Client: The target is 2,4-dihydroxyhept-2-ene-1,7-dioic acid aldolase from the Parcubacteria group.

Target sequence: MEKEYDDWNKLKKDLSTKKSNIFFHKGDIWFASIGKNIGDEEDGKHSSFERPILIVRKFNNNIFLGIPLTLNEEKEGKYYHKLNSFSGSTAILSQVRLFDAKRLLRIIGKVENEELKEVKSKIRKIV

Starting minibinder: QVDSLDDFTPEELALIFALSAADDPEMIRFFREHAASSELAEIFPRFEGLSDEEIVRAGREQQRELRRRLQ

Here is the predicted structure of the unmutated complex.
């Protein structure tokens, strides 16, 4: 689906020129524009531009540490964490990355501090 | 409240940065532009003297190592 790549490139350009001040905090869950680089889907039927992401740590107004979320319940084990605070979603711990905050679109939830600490602890055991 | 020593170390952050660069090499320019005013600046020495291509290659090697450990 060549349209998905063209649409993604156009969105990246728009985001990079956008003048906005996004206020976000650790523990937030946002829909974010992360494209096909993280949590790619091969069938092309799902939007690869927008995925839920859990903010694990904020470094400044431009950079955060985040984890993509999935609804795919078949993923189990120490590299996955089913969220208690955001039903139906599983954090893909092995896909922890640094992100540009300009990719944040809209907040859709939050996790409790204790769950965030657990998530962070699990990531540190992997990396 | 958890103390700051329970947070990610510079070594852990450097690995996550390399993974990020391997996924999206544009992160390297973005990091150079925006990380100096943050705690991420502590990882700069680990990448001193490396080209963007060398950073991406290191990140891909870390991805392979991580996948090996996941099996």
């Amino acid at each position: 689906m060549e349209k998905e790549y063209d649409d993604w490139n156009k969105l990246k350009k728009d985001l990079s020129t956008k003048k906005s001040n996004i206020f976000f905090h650790k523990g937030d869950i946002w829909f974010a524009s992360i494209g096909k680089n993280i949590g790619d889907e091969e069938d092309g039927k799902h939007s690869s531009f927008e995925r839920p992401i859990l903010i694990v740590r904020k470094f400044n107004n431009n950079i955060f540490l985040g984890i993509p979320l999935t609804l795919n319940e078949e993923k189990e084990g120490k590299y996955y964490h089913k969220l208690n605070s955001f039903s139906g979603s599983t954090a893909i711990l092995s896909q922890v990355r640094l992100f540009d905050a300009k990719r944040l679109l809209r907040i859709i939830g939050k996790v409790e501090n204790e769950e965030l600490k657990e998530v962070k602890s699990k990531i540190r055991k992997i990396v | 409240q958890v103390d700051s020593l329970d947070d990610f170390t510079p070594e852990e952050l450097a690995l996550i940065f390399a993974l990020s660069a391997a996924d999206d090499p544009e992160m390297i320019r973005f990091f150079r532009e925006h990380a100096a005013s943050s705690e991420l600046a502590e990882i700069f020495p680990r990448f001193e003297g490396l080209s963007d291509e060398e950073i991406v290659r290191a990140g891909r090697e870390q991805q392979r190592e991580l996948r090996r450990r996941l099996q």

Consultant: All structures and binding changes here are computed predictions, not laboratory measurements.

Client: Would the S20->Y + D23->F variant bind less well than the starting design?

Consultant: Yes, far less well, by prediction. In the binder's first helix, S20 hydrogen-bonds to the backbone of target L98, and D23 forms a salt bridge with target R97. Two aromatic rings may crowd this polar spot, but the variant has no reliable placement to inspect.

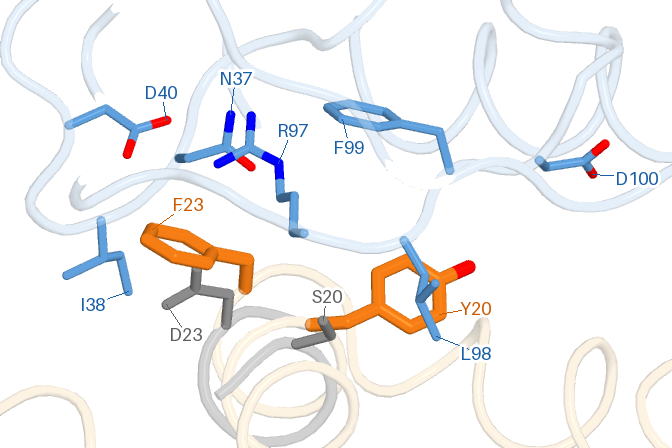
S20->Y + D23->F near target R97 and L98, with old side chains gray, new ones orange and target residues blue. Only one of the repeated predictions is pictured each time, with dashes for its possible hydrogen bonds; the discussion ignores those that don't recur across predictions.

Client: True or false: D23->E + F30->L binds about as well as the running best.

Consultant: True, as modelled. E23 still lies against target R97 without the salt bridge, while L30 in the second helix keeps target I63 and D100 but loses N62. The starting design stays.

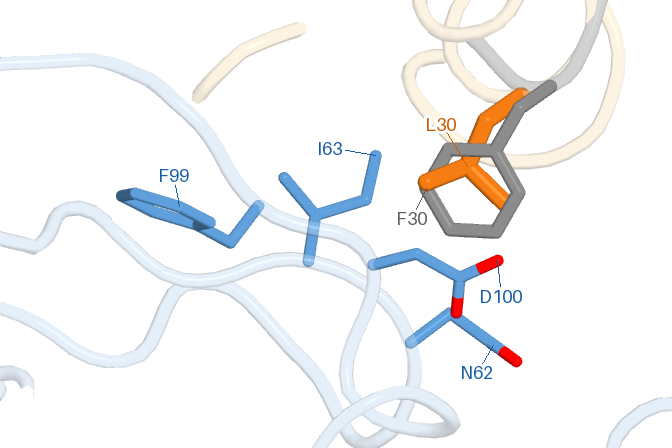
F30->L beside target N62, I63 and D100.

Client: Judge I16->L + L19->A: does binding drop?

Consultant: Yes, predicted binding drops. In the first helix, L16 keeps target L65 and V96 but trades R97 for V127, and little A19 no longer reaches R97. Less cover for that arginine's hydrocarbon stem may be the cost.

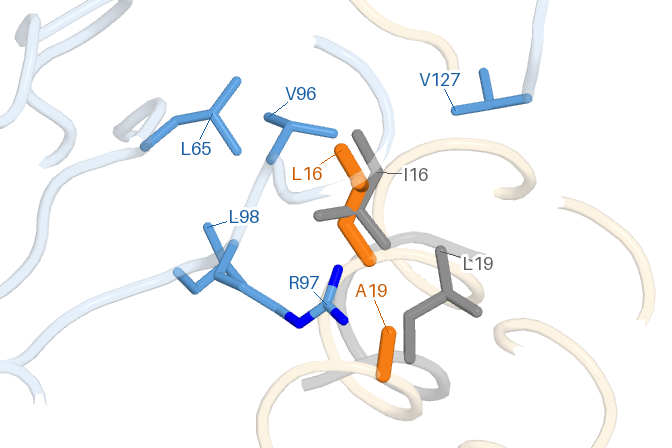
I16->L + L19->A near target L65, V96, R97 and V127.

Client: Does L5->N + F17->L + L66->Q make a better or worse binder?

Consultant: A worse one, in the model. Loop position 5 only grazes the target either way, and L17 still meets target L98. In the fourth helix, polar Q66 mostly gives up leucine's contact with target I126. Reduced hydrophobic packing is a plausible cause.

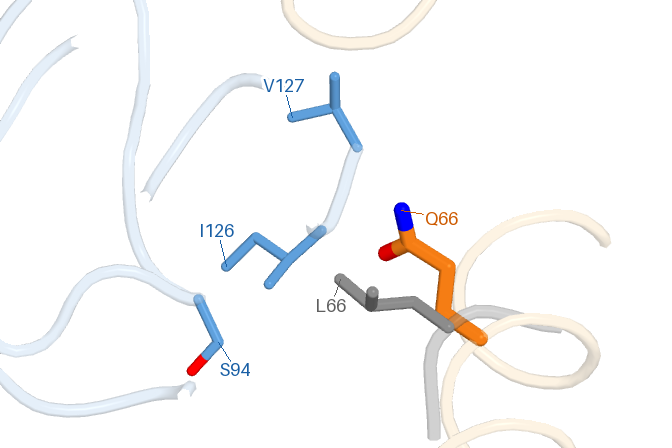
L66->Q near target I126 and V127.

Client: What's the binding outcome of D23->G + L70->G?

Consultant: A large predicted reduction. The glycines hardly reach target R97 and Y79, which the old side chains lay against, and binder L19 also leaves R97. Glycine may additionally loosen both helices.

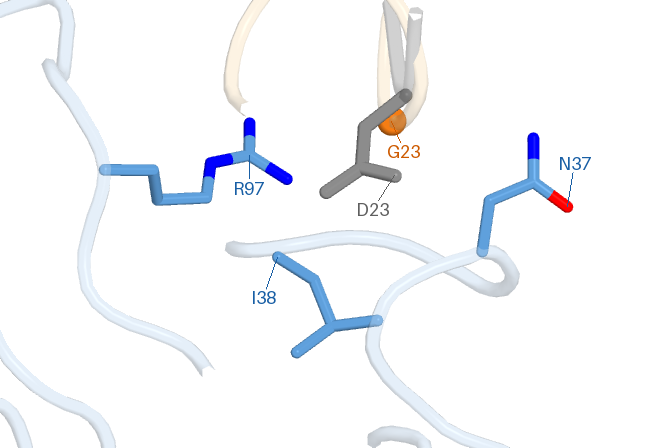
D23->G near target N37 and R97.

Client: Is D23->N + L66->I an improvement over the running best?

Consultant: No, it's predicted to be on par. N23 stays against target R97, and I66 touches both target I126 and V127. Again the salt bridge goes without a net penalty, suggesting that position 23 need not be charged.

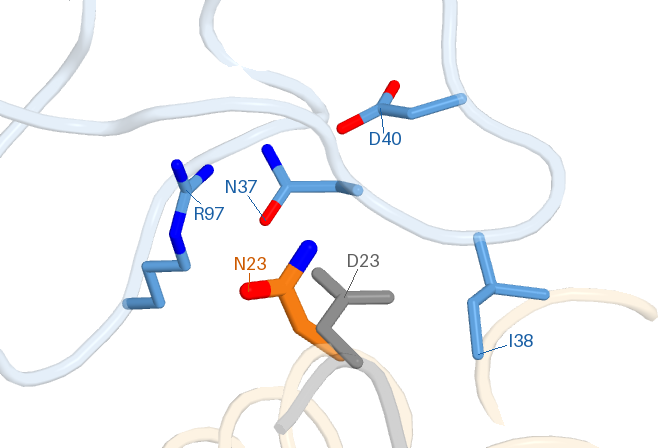
D23->N beside target R97.

Client: Would D7->E + L15->Y + L70->Y bind less well?

Consultant: No, about as well, by prediction. In the opening loop, E7 keeps the salt bridge to target R57 but loses the one to K120. Y15 still covers target V127, and Y70 adds target K78 alongside Y79. The starting design remains the running best.

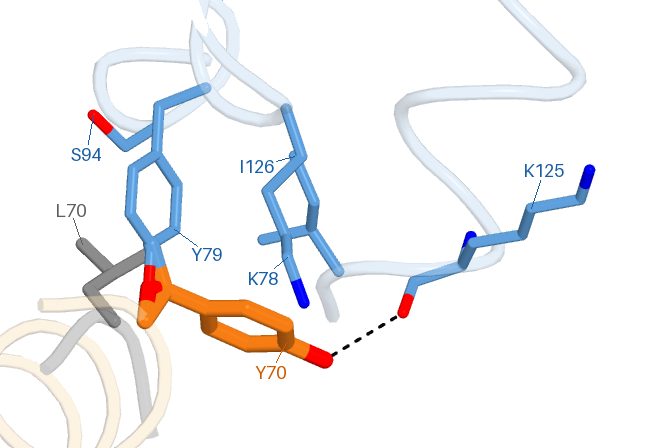
L70->Y beside target K78 and Y79.

Client: True or false: L5->A + E12->Q + L70->V binds about as well as the running best.

Consultant: False; it's predicted to bind better and becomes the running best. In the first helix, Q12 replaces a salt bridge to target R124 with a hydrogen bond to its backbone, which suits an amide donor. A5 makes no lasting contact, V70 keeps target Y79, and binder L66 gains target S94. No single mutation can take the credit.

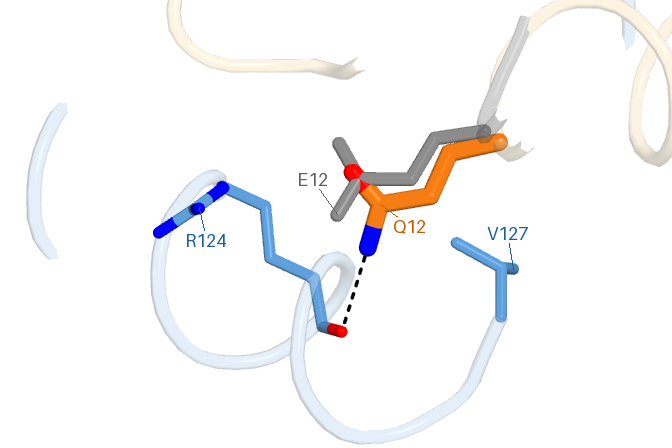
E12->Q beside target R124 and V127.

Client: Judge D23->E + H34->N + S38->P: does binding drop?

Consultant: Yes, sharply in the model. E23 lacks the salt bridge to target R97. N34, in the second helix, retains histidine's contacts and adds a hydrogen bond to target N62. P38 loses the loop serine's contact with target F59 and N60. Since E23 was tolerated earlier, I suspect the rigid proline.

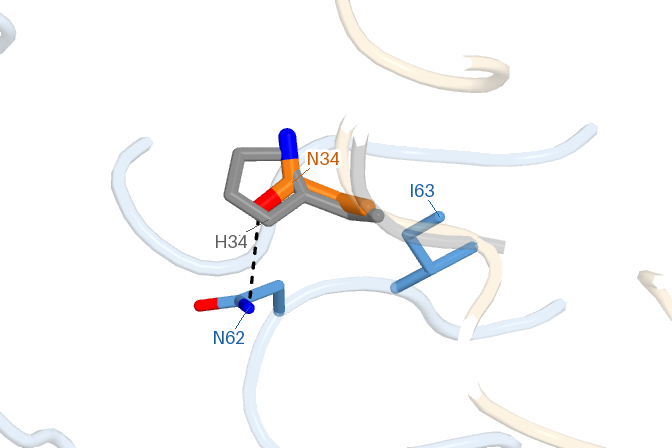
H34->N beside target N62 and I63.

Client: Does S38->R + R69->I make a better or worse binder?

Consultant: Much worse, as predicted. Long R38 loses target F59 and N60. In the fourth helix, I69 cannot replace arginine's hydrogen bond to the backbone of target I126, and only brushes K78 and Y79. Either loss could matter.

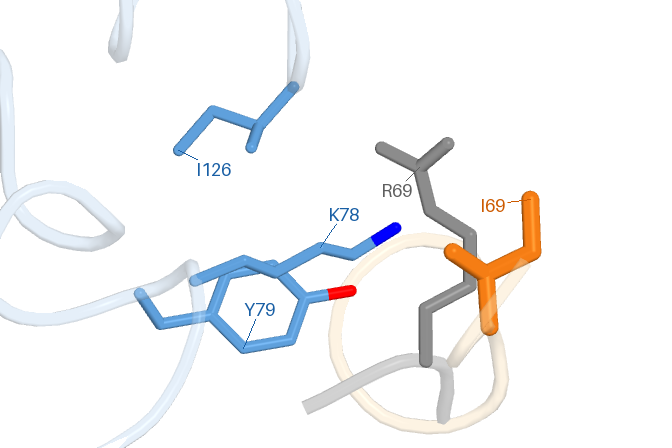
R69->I near target K78, Y79 and I126.

Client: What's the binding outcome of D6->E + M27->F?

Consultant: A predicted improvement, so both carry forward. D6 only grazed target K120, whereas E6 hydrogen-bonds through its backbone to target R124. In the second helix, F27 covers target F99 as well as methionine's partner L98, plausibly a good match of ring to hydrophobic patch. Binder F31 also gains target L98, and binder S37 hydrogen-bonds to target N60.

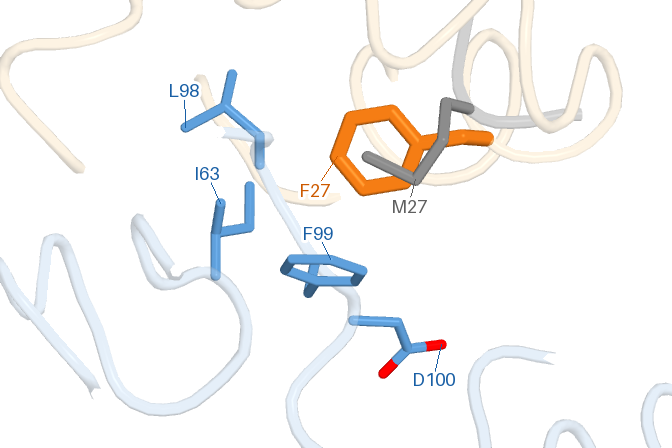
M27->F beside target L98 and F99.

Client: Is L15->R + H34->N + L66->W an improvement over the running best?

Consultant: No, a predicted step backward. Charged R15 largely loses leucine's contact with hydrophobic target V127. N34 preserves histidine's contacts with target N60, N62 and I63, while W66 extends from target S94 to I126 and V127, evidently without compensating.

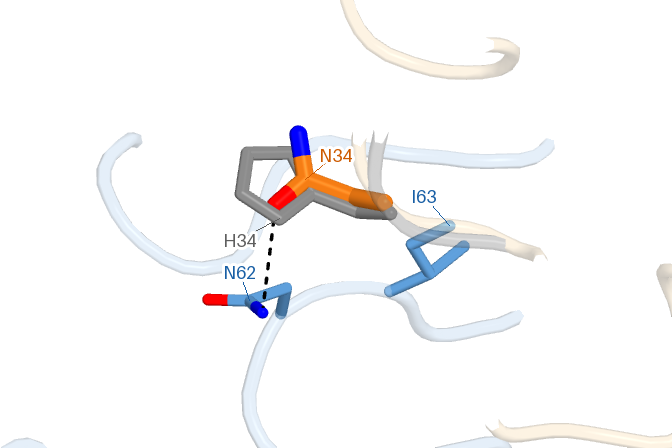
H34->N next to target N62 and I63.

Client: Would F30->K + S38->F + R69->I bind less well?

Consultant: Yes, far less well in the model. K30 forms a salt bridge with target D100 but abandons the ring's packing on N62 and I63. F38 loses target F59 and N60, and I69 meets target Y79 without the hydrogen bond to I126. One new charge pair apparently cannot offset all that.

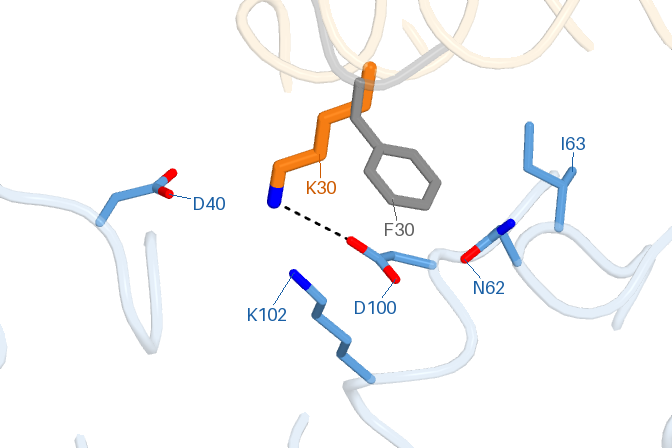
F30->K near target N62, I63 and D100.

Client: True or false: H34->N + L66->W binds about as well as the running best.

Consultant: True, by prediction, so the running best stays. N34 again preserves histidine's contacts, and W66 adds target I126, V127 and a hydrogen bond to the backbone of S94, without net benefit. This pair plus L15->R fared worse, which singles out that arginine as the liability.

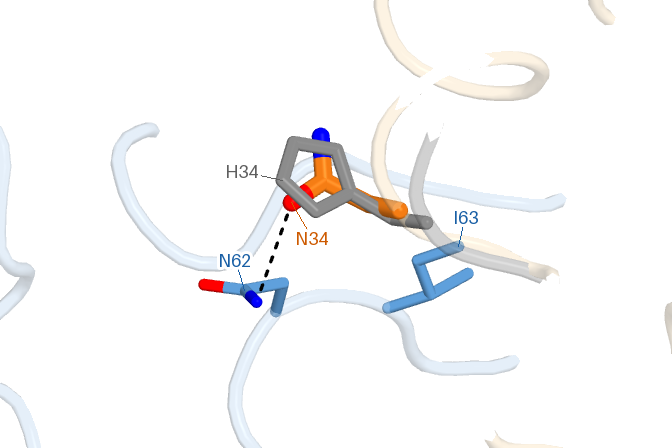
H34->N alongside target N62 and I63.

Client: Judge S38->E + L66->W: does binding drop?

Consultant: Yes, the predicted binding drops. W66 touches target S94 and V127, but E38 loses target F59 and N60, and neighboring binder S37 loses its hydrogen bond to N60. With W66 tolerated elsewhere, replacing the small serine is the likelier cause.

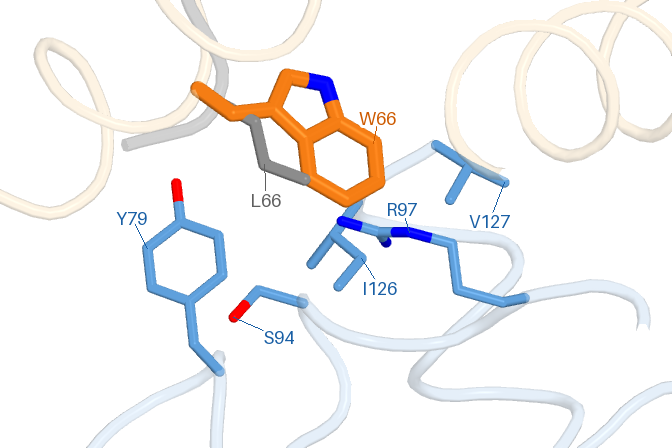
L66->W near target S94, I126 and V127.

Client: Does E6->N + L40->F + Q63->F make a better or worse binder?

Consultant: A far worse one, as computed. N6 shifts its backbone hydrogen bond from target R124 to K120. In the third helix, F40 keeps leucine's partners, target F59, I63 and L98. Binder Q63 only skimmed target R97, and F63 makes no lasting contact. Elsewhere, contacts with target V96, R97 and N60 are lost, but the size of the drop isn't clearly explained.

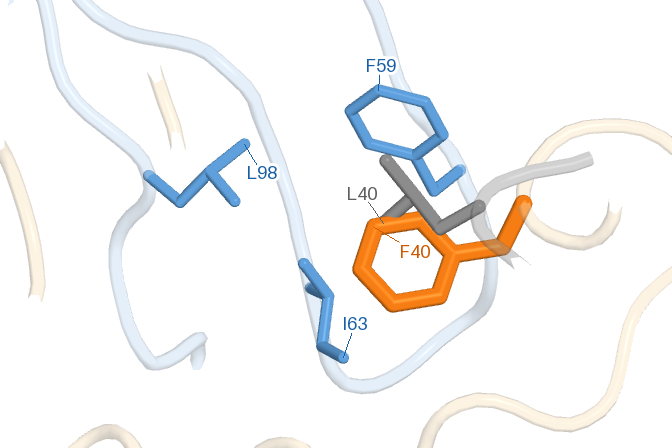
L40->F beside target F59, I63 and L98.

Client: What's the binding outcome of S38->L + L40->E?

Consultant: A predicted reduction. L38 leaves target F59 and only brushes N60, while E40 loses all of leucine's packing on target F59, I63 and L98. A carboxylate probably suits that greasy patch poorly.

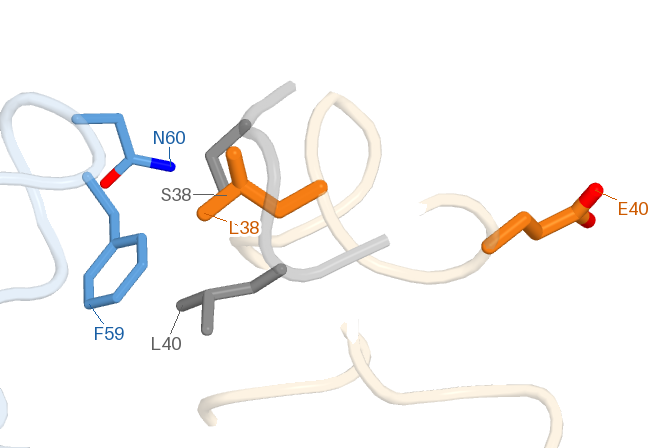
S38->L + L40->E near target F59 and N60, with the old binder laid onto the new pose.

Client: Which design is best overall?

Consultant: The one carrying L5->A + D6->E + E12->Q + M27->F + L70->V, which is predicted to bind better than the start, with a confidently modelled interface.

Final sequence: QVDSAEDFTPEQLALIFALSAADDPEFIRFFREHAASSELAEIFPRFEGLSDEEIVRAGREQQRELRRRVQ

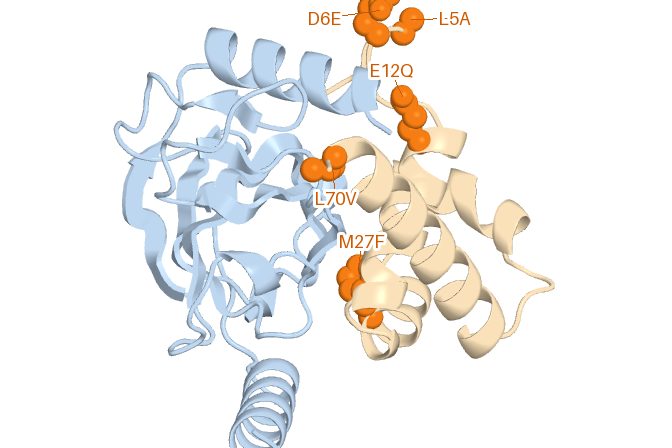
The whole final complex, with the target pale blue, the binder pale orange and side chains that differ from the start as orange spheres.

Client: What does this target want from a binder?

Consultant: The predictions favor hydrophobic cover for target F59, I63, L65, L98 and F99, supplied by binder F8, L13, I16, F17, F27, F30, F31 and L40. They also favor L19 against target R97 and an uncharged side chain, leucine or tyrosine, at binder position 15 against target V127.

Around that core, the best design keeps polar anchors: binder E6 and Q12 to target R124, D7 to target R57 and K120, S20 to target L98, and R69 to target I126. Binder position 23 appears to accept aspartate, glutamate or asparagine, position 34 histidine or asparagine, and positions 66 and 70 several hydrophobic sizes.

Keep binder S38, since every variant replacing it is predicted to bind worse, though each has other mutations too. With the same caveat, avoid aromatics at 20 and 23 together, glycines at 23 and 70, charges at 30 or 40, and isoleucine at 69. The clearest single warning is against arginine at 15.